Engineer: How does a nanobody grip a surface of strands and loops where acidic and polar side chains lie beside hydrophobic ones? The target is a catechol 2,3-dioxygenase-like enzyme of the lactoylglutathione lyase family.

Target sequence: MDWKLEVVIVPVSDVDRAKAFYADTLGFTVDTDHSAGDSFRVVQVTPPGSACSIVFGHGMGLSHTPGSLKGCQLVVSDIQAAHAHLEANGVANSGPQHFENGTMTPGPDPQDQDYGSFIFFDDPDGNTWAIQQVKRSAR

Starting nanobody: QLQLVESGGGLVQAGGSLRLSCTASGSTSGMGWFRQGPGKEREFVAYILVDSGTAYYADSVKGRFTISRDNAKNTLYLQMNSLKSEDTAVYYCAAVSSVKSGKEVWGKGTRVTVSS

In silico complex, binder last:
């Protein structure tokens, strides 16, 4: 079985605000933005280089609490570049972090290992994201 | 310019089935079916994301309607089973063009009448 995770639903309270955050602030590509009056809207955005997309909207027949998605992860090849991007766009974030003896500690991983450095941030509704550094995509 | 042409509407008895088709003249990022019943606002029925094939349905049609797409023919389908009088409406195909702000494009609609 060749399974692929294609879409993650991100529960938001304000679709325009969410679109601005994911597309304009984070730089995700808008694949679809479709509405029917005020009763229905679907927006799909894809992180650059990802095969998996996120979807948010309203009136889609789904029941979920805005902000309830916790712990989604992105990978980047350069955690310092990701931090600079968040800072430049005014996204509140943890700054780089790493595990040291089971405790999250400020600063990037001193050994610069794949999966060793993290940044945490929230979207405007409180859905939570982590960024990890994985250098293999930079080969 | 993106154009959408619906077909397949008609008169059908309650409990019956009908398949709607919508052919798009160009590339789309998402396509869907919407409907407007007598005296009602246009409402969402079903939507499919072109790249992922993920489908979404209104609660009122879940389990009865199936949306699908034939990428080779650039054609969207709505298979409607177990039809009810409440499903009587003009059904519209809609799609999002990936050009210039993702503005929606609508077909002219196809009428479905479900008789009891």
């Amino acid at each position: 079985m060749d399974w692929k995770l294609e879409v993650v639903i991100v529960p938001v309270s304000d679709v325009d605000r969410a679109k601005a955050f994911y597309a304009d602030t984070l730089g995700f590509t808008v694949d679809t933005d479709h509405s029917a009056g005020d009763s229905f809207r679907v927006v799909q955005v894809t992180p650059p280089g990802s095969a998996c997309s996120i979807v948010f909207g309203h009136g889609m027949g789904l029941s979920h609490t805005p902000g309830s998605l916790k712990g989604c992860q992105l990978v980047v090849s350069d955690i310092q570049a990701a931090h600079a991007h968040l800072e430049a766009n005014g996204v509140a974030n943890s700054g780089p972090q790493h595990f040291e003896n089971g405790t999250m500690t400020p600063g990037p991983d001193p050994q610069d290992q794949d999966y060793g450095s993290f940044i945490f941030f929230d979207d405007p509704d409180g859905n939570t994201w982590a960024i990890q550094q994985v250098k293999r995509s930079a080969r | 310019q993106l154009q959408l042409v619906e077909s397949g509407g008609g008169l059908v008895q309650a409990g019956g089935s009908l398949r709607l088709s919508c052919t798009a003249s160009g590339s789309t990022s998402g396509m869907g079916w919407f409907r407007q019943g007598p005296g009602k606002e246009r409402e969402f029925v079903a939507y499919i994301l072109v790249d992922s094939g993920t489908a979404y349905y209104a609660d009122s049609v879940k389990g009865r309607f199936t949306i699908s797409r034939d990428n080779a023919k650039n054609t969207l389908y709505l298979q409607m089973n177990s039809l009810k009088s409440e499903d009587t409406a003009v059904y519209y195909c809609a799609a999002v063009s990936s050009v210039k702000s993702g503005k929606e494009v609508w077909g002219k609609g196809t009428r479905v009448t479900v008789s009891s």

Analyst: It has to cover nonpolar surface while giving buried polar groups partners in place of water. The structures here are computed, so every effect on binding is a prediction rather than a measurement. Numbering is sequential along each chain, without an antibody scheme.

At the start, the binder's Phe34, Phe44 and Tyr47 gather around target Phe40, while its Tyr47 and Val96 lie against target His34.

Engineer: What does Y56N do, at the far end of the binder's CDR2?

Analyst: It is predicted to bind more weakly than the start, which remains the reference. Tyr56 rests on target Ile9 and Leu62, and with asparagine the model cannot place the binder reliably. A short polar amide is probably poor cover for those aliphatic side chains.

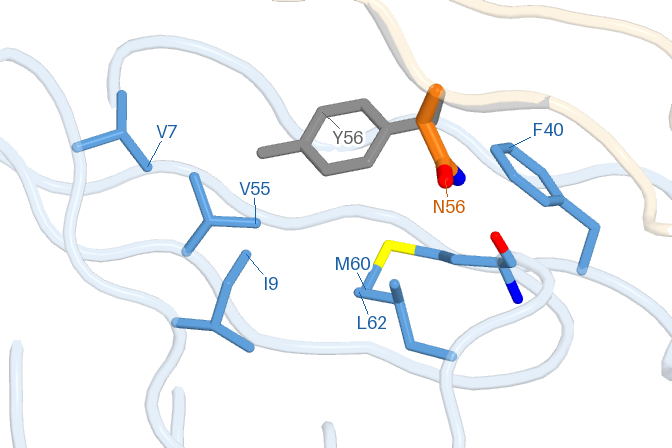
Y56N overlaid on the reference pose near target Ile9 and Leu62, with the old side chain gray, the new one orange and target residues blue. In every panel, a dashed line is a polar contact in that particular model; the text goes by what most predictions agree on, which may be fewer bonds.

Engineer: And L49Y, earlier in CDR2?

Analyst: By the model, it is less likely to bind. Leu49 touches target Gln44, whereas the tyrosine variant has no dependable pose. The larger, rigid ring may not fit the space that leucine occupies.

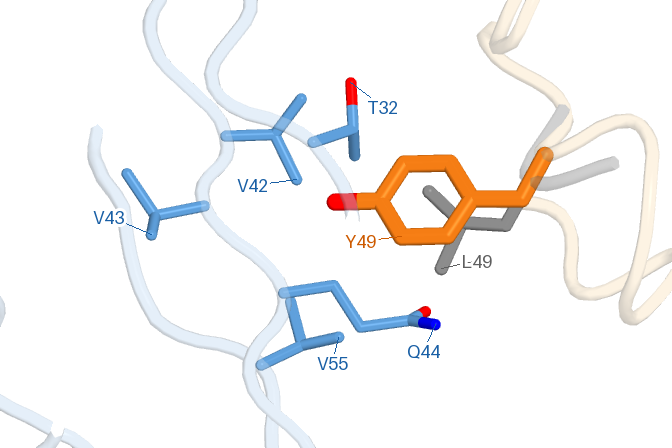
L49Y beside target Thr32, Val42, Gln44 and Val55.

Engineer: What about S52Y, in the CDR2 turn?

Analyst: Predicted binding is far tighter, and this becomes the reference. Ser52 only grazes target Glu6, Val7 and Gln44. Tyrosine settles against them and target Ser53, and hydrogen-bonds to Ser53 and the Ala51 backbone. Its reach and polar tip appear to suit this mixed surface. Nearby, binder Leu49 gains contact with target Val42, and binder Asp51 bonds to target Gln44, though it also comes close to the like charge of target Asp31.

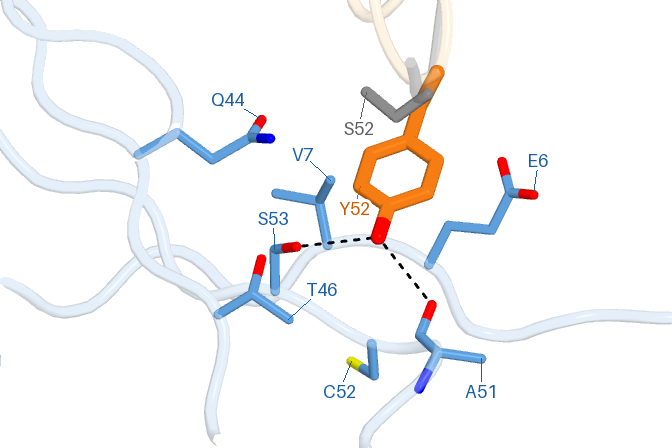
S52Y with target Glu6, Val7, Gln44, Ala51 and Ser53.

Engineer: How does Y52S/S101T/E104S fare, restoring that serine and changing CDR3?

Analyst: It is predicted to bind more tightly and replaces the reference. Ser52 trades the ring's contacts for a hydrogen bond to target Gln44. Thr101 presses on target Asp33, which Ser101 scarcely reaches. Ser104 keeps the glutamate's hydrogen bond and packing with target His34, adding contact with Ala36 and a backbone-to-backbone bond with Ser35. Binder Gly102 also pairs with that backbone, and binder Thr54 meets target Val7.

A smaller residue at 104 may let CDR3 lie along the target strand, but this round cannot apportion credit or show that serine beats tyrosine at 52.

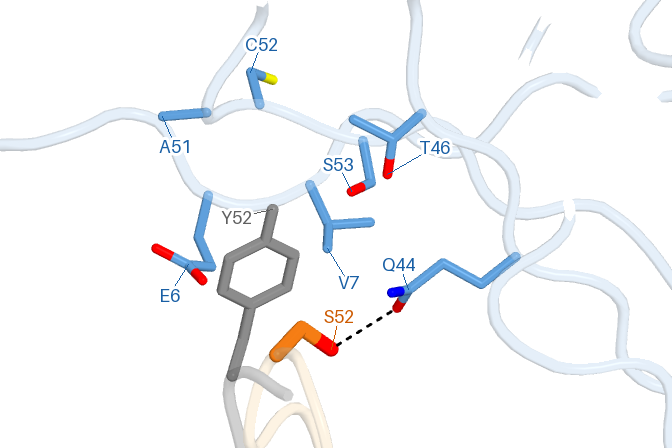
Y52S with target Glu6, Val7, Gln44 and Ser53.

Engineer: What happens with D51L/S52V/S104Y, across the same loops?

Analyst: The model makes binding far less likely, and finds no trustworthy pose. The edits remove Asp51 from beside target Asp31, but also replace the serines that bond to target Gln44 and His34. Crowding by Tyr104 is plausible, though any of the edits could contribute.

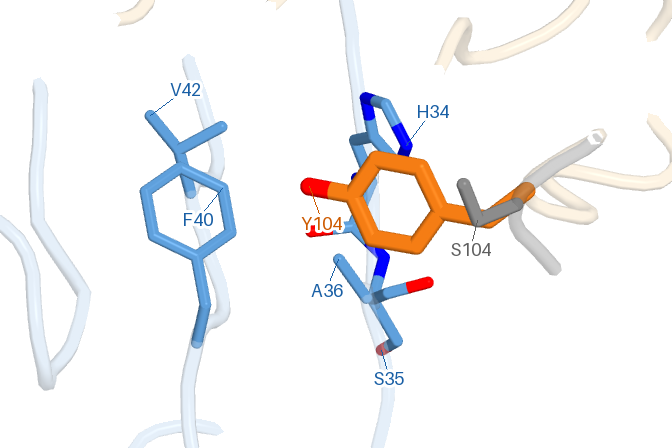
S104Y overlaid on the reference pose near target His34, Ser35 and Ala36.

Engineer: And S104E alone, returning to the starting residue?

Analyst: That is predicted to bind far more weakly. Serine engages target His34, Ser35 and Ala36, while glutamate hardly meets them. Binder Gly102 loses its backbone bonds to target Asp33 and Ser35, and binder Leu49 leaves target Val55. This isolates position 104 and suggests that a long, charged side chain keeps the backbones from pairing.

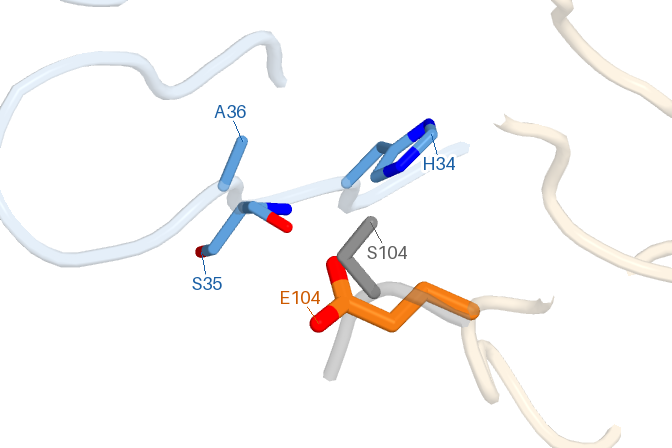
S104E beside target His34, Ser35 and Ala36.

Engineer: What does V96K do, near the start of CDR3?

Analyst: Predicted binding weakens sharply. Lysine keeps valine's contact with target His34 and even adds a hydrogen bond to the Asp33 backbone. However, binder Gly102 loses its backbone pairing, and binder Leu49 loses contact with target Thr32. The new bond apparently cannot pay for disturbing the neighbors.

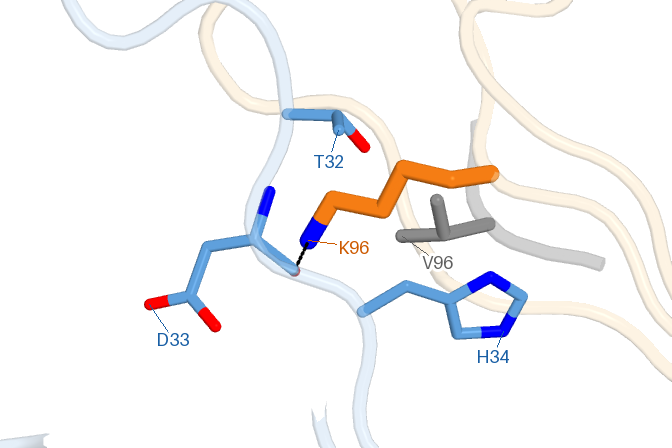
V96K beside target Thr32, Asp33 and His34.

Engineer: How about D51R, back in CDR2?

Analyst: This variant is more likely to bind, by the model, and becomes the reference. Asp51 puts a negative charge near target Asp31. Arginine forms a salt bridge there, lies against target Asp31, Gln44 and Thr46, and hydrogen-bonds to Thr46 and Ser53. The likely benefit is that repulsion becomes attraction, with a side chain long enough to reach further polar partners.

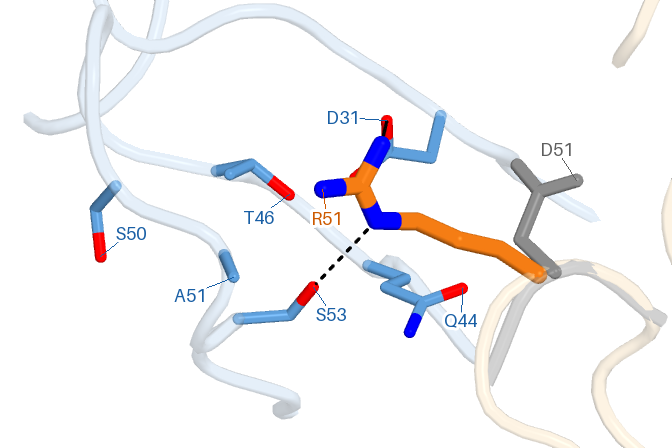
D51R among target Asp31, Gln44, Thr46 and Ser53.

Engineer: And L49M, close by?

Analyst: Weaker binding is predicted. Leucine contacts target Val42, Gln44 and Val55, and methionine keeps only the valines. Binder Arg51 also loses its packing against target Asp31, Gln44 and Thr46. With tyrosine disfavored too, leucine's compact, branched shape seems to matter beyond its hydrophobicity.

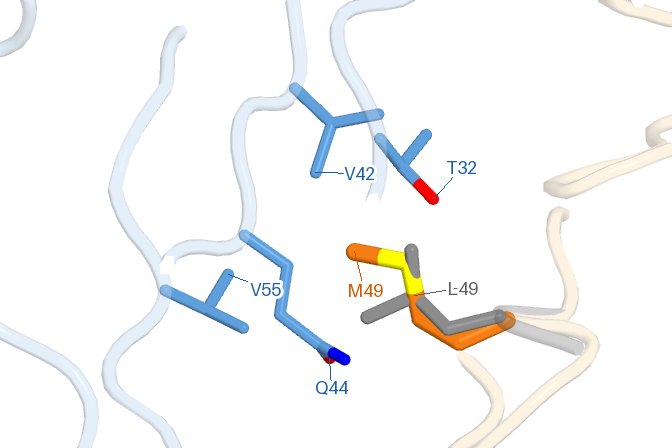
L49M near target Val42, Gln44 and Val55.

Engineer: What comes of S29G/Y47S/S104Q, spanning CDR1, the edge of CDR2 and CDR3?

Analyst: It is far less likely to bind, by the model, and has no reliable placement. In the reference, Ser29 bonds to target Thr32, Tyr47 bonds to target His34 while covering Phe40 and Val42, and Ser104 fits against the target strand. Lost hydrogen bonds, lost aromatic surface and extra length at 104 could each hurt, and this round cannot separate them.

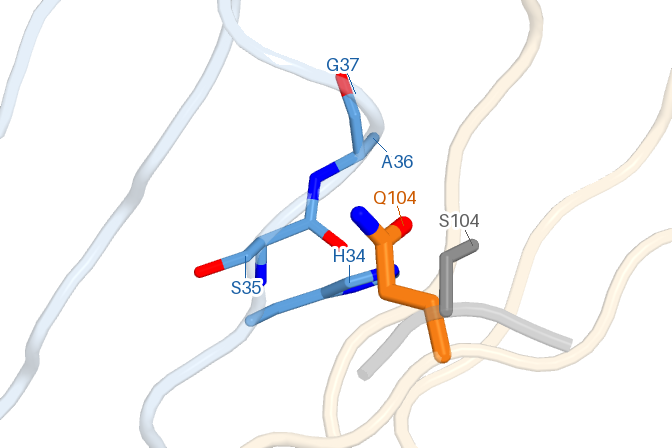
S104Q overlaid on the reference pose near target His34, Ser35 and Ala36.

Engineer: What does Y56R give?

Analyst: Much weaker predicted binding. Tyr56 now covers target Ile9, Met60 and Leu62, and the arginine variant finds no convincing pose. Arginine is large, but its charge is probably unwelcome on this hydrophobic patch.

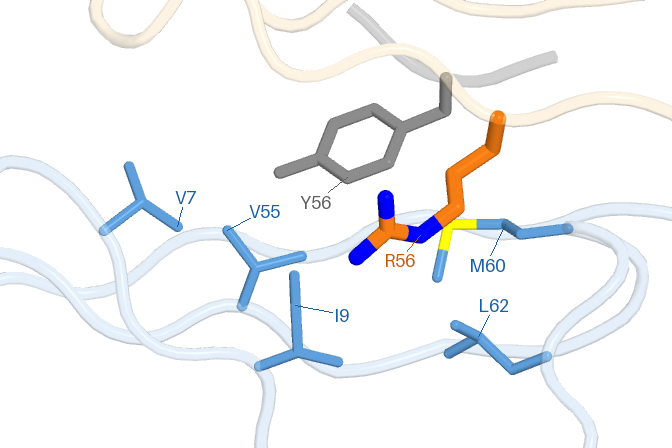
Y56R near target Ile9, Met60 and Leu62.

Engineer: And Y56Q, at the same position?

Analyst: It too is predicted to bind far more weakly. Glutamine only skims the patch that tyrosine covers, and binder Leu49 and Arg51 lose packing on target Gln44, with Arg51 also losing it on Asp31. Since asparagine, arginine and glutamine all fall short, the common cause is likely the missing aromatic face.

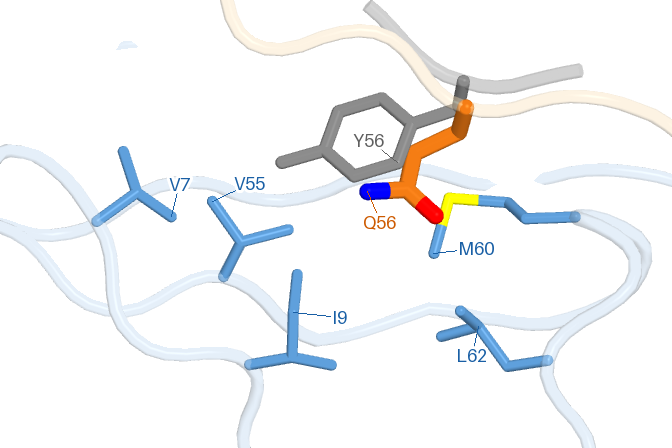
Y56Q near target Ile9, Met60 and Leu62.

Engineer: How does G30H, in CDR1, compare?

Analyst: Binding becomes far less likely in the model. Gly30 makes only marginal contact with target Thr32 and His34, and the histidine variant cannot be placed with confidence, so contacts do not explain the result. The loop may need glycine's small size or backbone freedom.

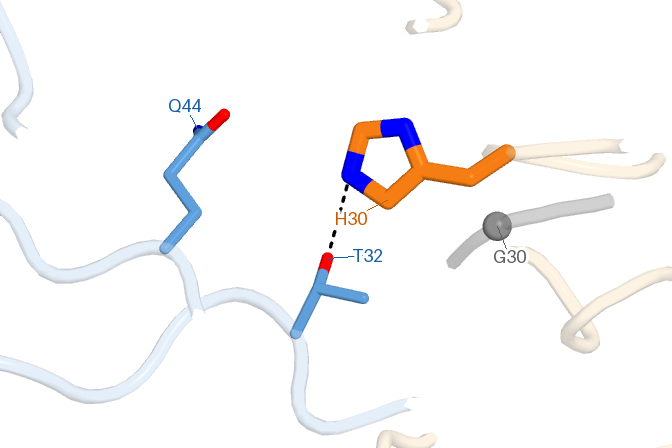
G30H with target Thr32 and Gln44.

Engineer: What about S52N/A94H/A95S, in CDR2 and at the base of CDR3?

Analyst: The prediction is far weaker binding. Asn52 loses serine's bond to target Gln44, and position 95 stays almost clear of target His34. His94 reaches further than alanine, bonding to His34 and touching target Ala36, and binder Val99 gains target Val30. Yet binder Thr101 leaves target Asp33, and Gly102 loses its backbone pairing. The new contacts may come at the cost of shifting CDR3, though no single edit can be blamed.

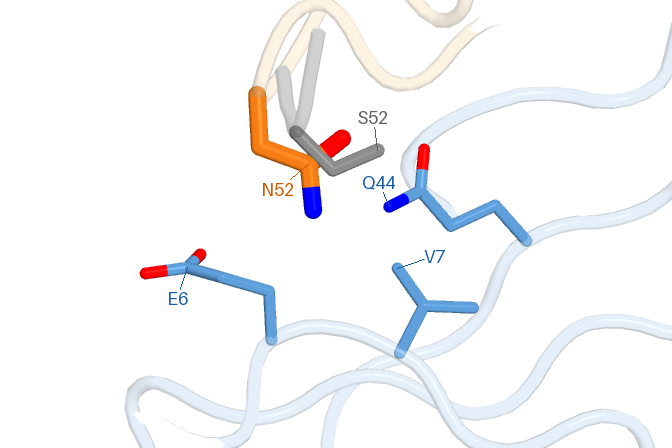
S52N beside target Glu6, Val7 and Gln44.

Engineer: And G102S, within CDR3?

Analyst: Predicted binding is about unchanged, so the reference keeps glycine. Serine rests on target Asp33 in place of glycine's backbone bonds to Asp33 and Ser35. Binder Thr101 loses its packing on Asp33, and Ser104 loses its His34 packing and Ser35 backbone bond. The contacts do not explain why this costs so little, which cautions against treating those backbone bonds as indispensable.

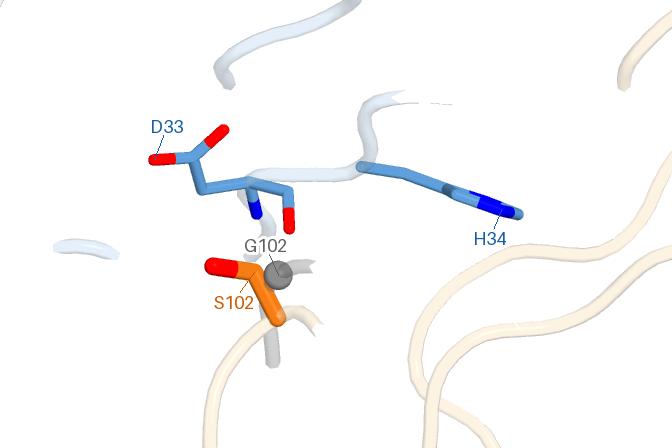
G102S beside target Asp33 and His34.

Engineer: What does R51Q/Y56N/S104G do?

Analyst: It is far less likely to bind, by the model, with no credible pose. It removes the charge that pairs with target Asp31, the ring over target Ile9, Met60 and Leu62, and the hydroxyl beside target His34. Y56N is unfavorable alone in the starting design, but each edit's share here is unknown.

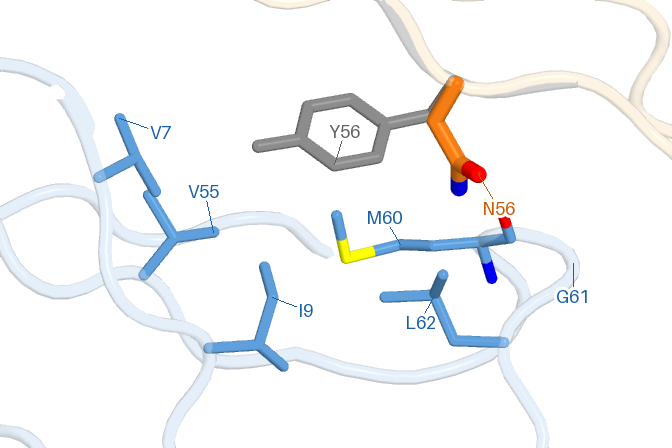
Y56N overlaid on the reference pose near target Ile9, Met60 and Leu62.

Engineer: Which design ranks highest overall?

Analyst: The one carrying D51R/S101T/E104S. It is predicted to bind far more tightly than the start, and its interface is modeled with confidence.

Final nanobody: QLQLVESGGGLVQAGGSLRLSCTASGSTSGMGWFRQGPGKEREFVAYILVRSGTAYYADSVKGRFTISRDNAKNTLYLQMNSLKSEDTAVYYCAAVSSVKTGKSVWGKGTRVTVSS

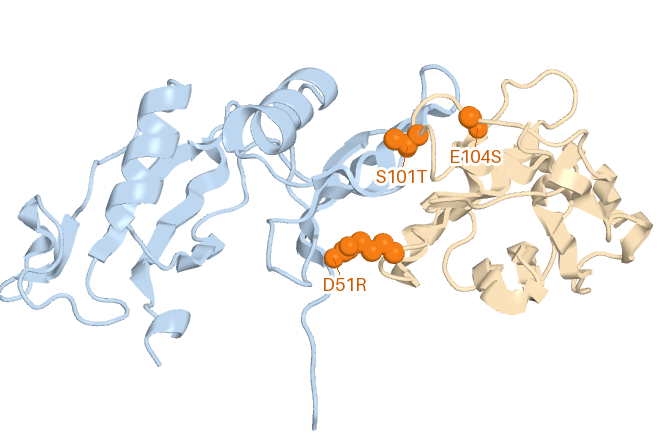
The final complex, with the target pale blue, the binder pale orange and side chains that differ from the start as orange spheres.

Engineer: So what does this target want from a binder?

Analyst: The predictions favor an aromatic residue at binder position 56, over target Ile9, Met60 and Leu62, and leucine at 49, against target Val42, Gln44 and Val55. They favor arginine at 51, opposite target Asp31, and a small polar serine at 104, where CDR3 runs along the target strand from Asp33 to Ala36. Valine is preferred to lysine at 96, and 102 accepts glycine or serine.

Binder Phe34, Phe44 and Tyr47 surround target Phe40, and binder Ser29 and Thr101 meet target Thr32, although none is varied alone. At 52, tyrosine is strongly favored in the starting design but is untested alongside the final edits.

The predictions argue against an acid facing target Asp31, amides or arginine at 56, tyrosine or methionine at 49, and added bulk at 30 or 104. They also suggest judging any new hydrogen bond by what happens to the contacts around it.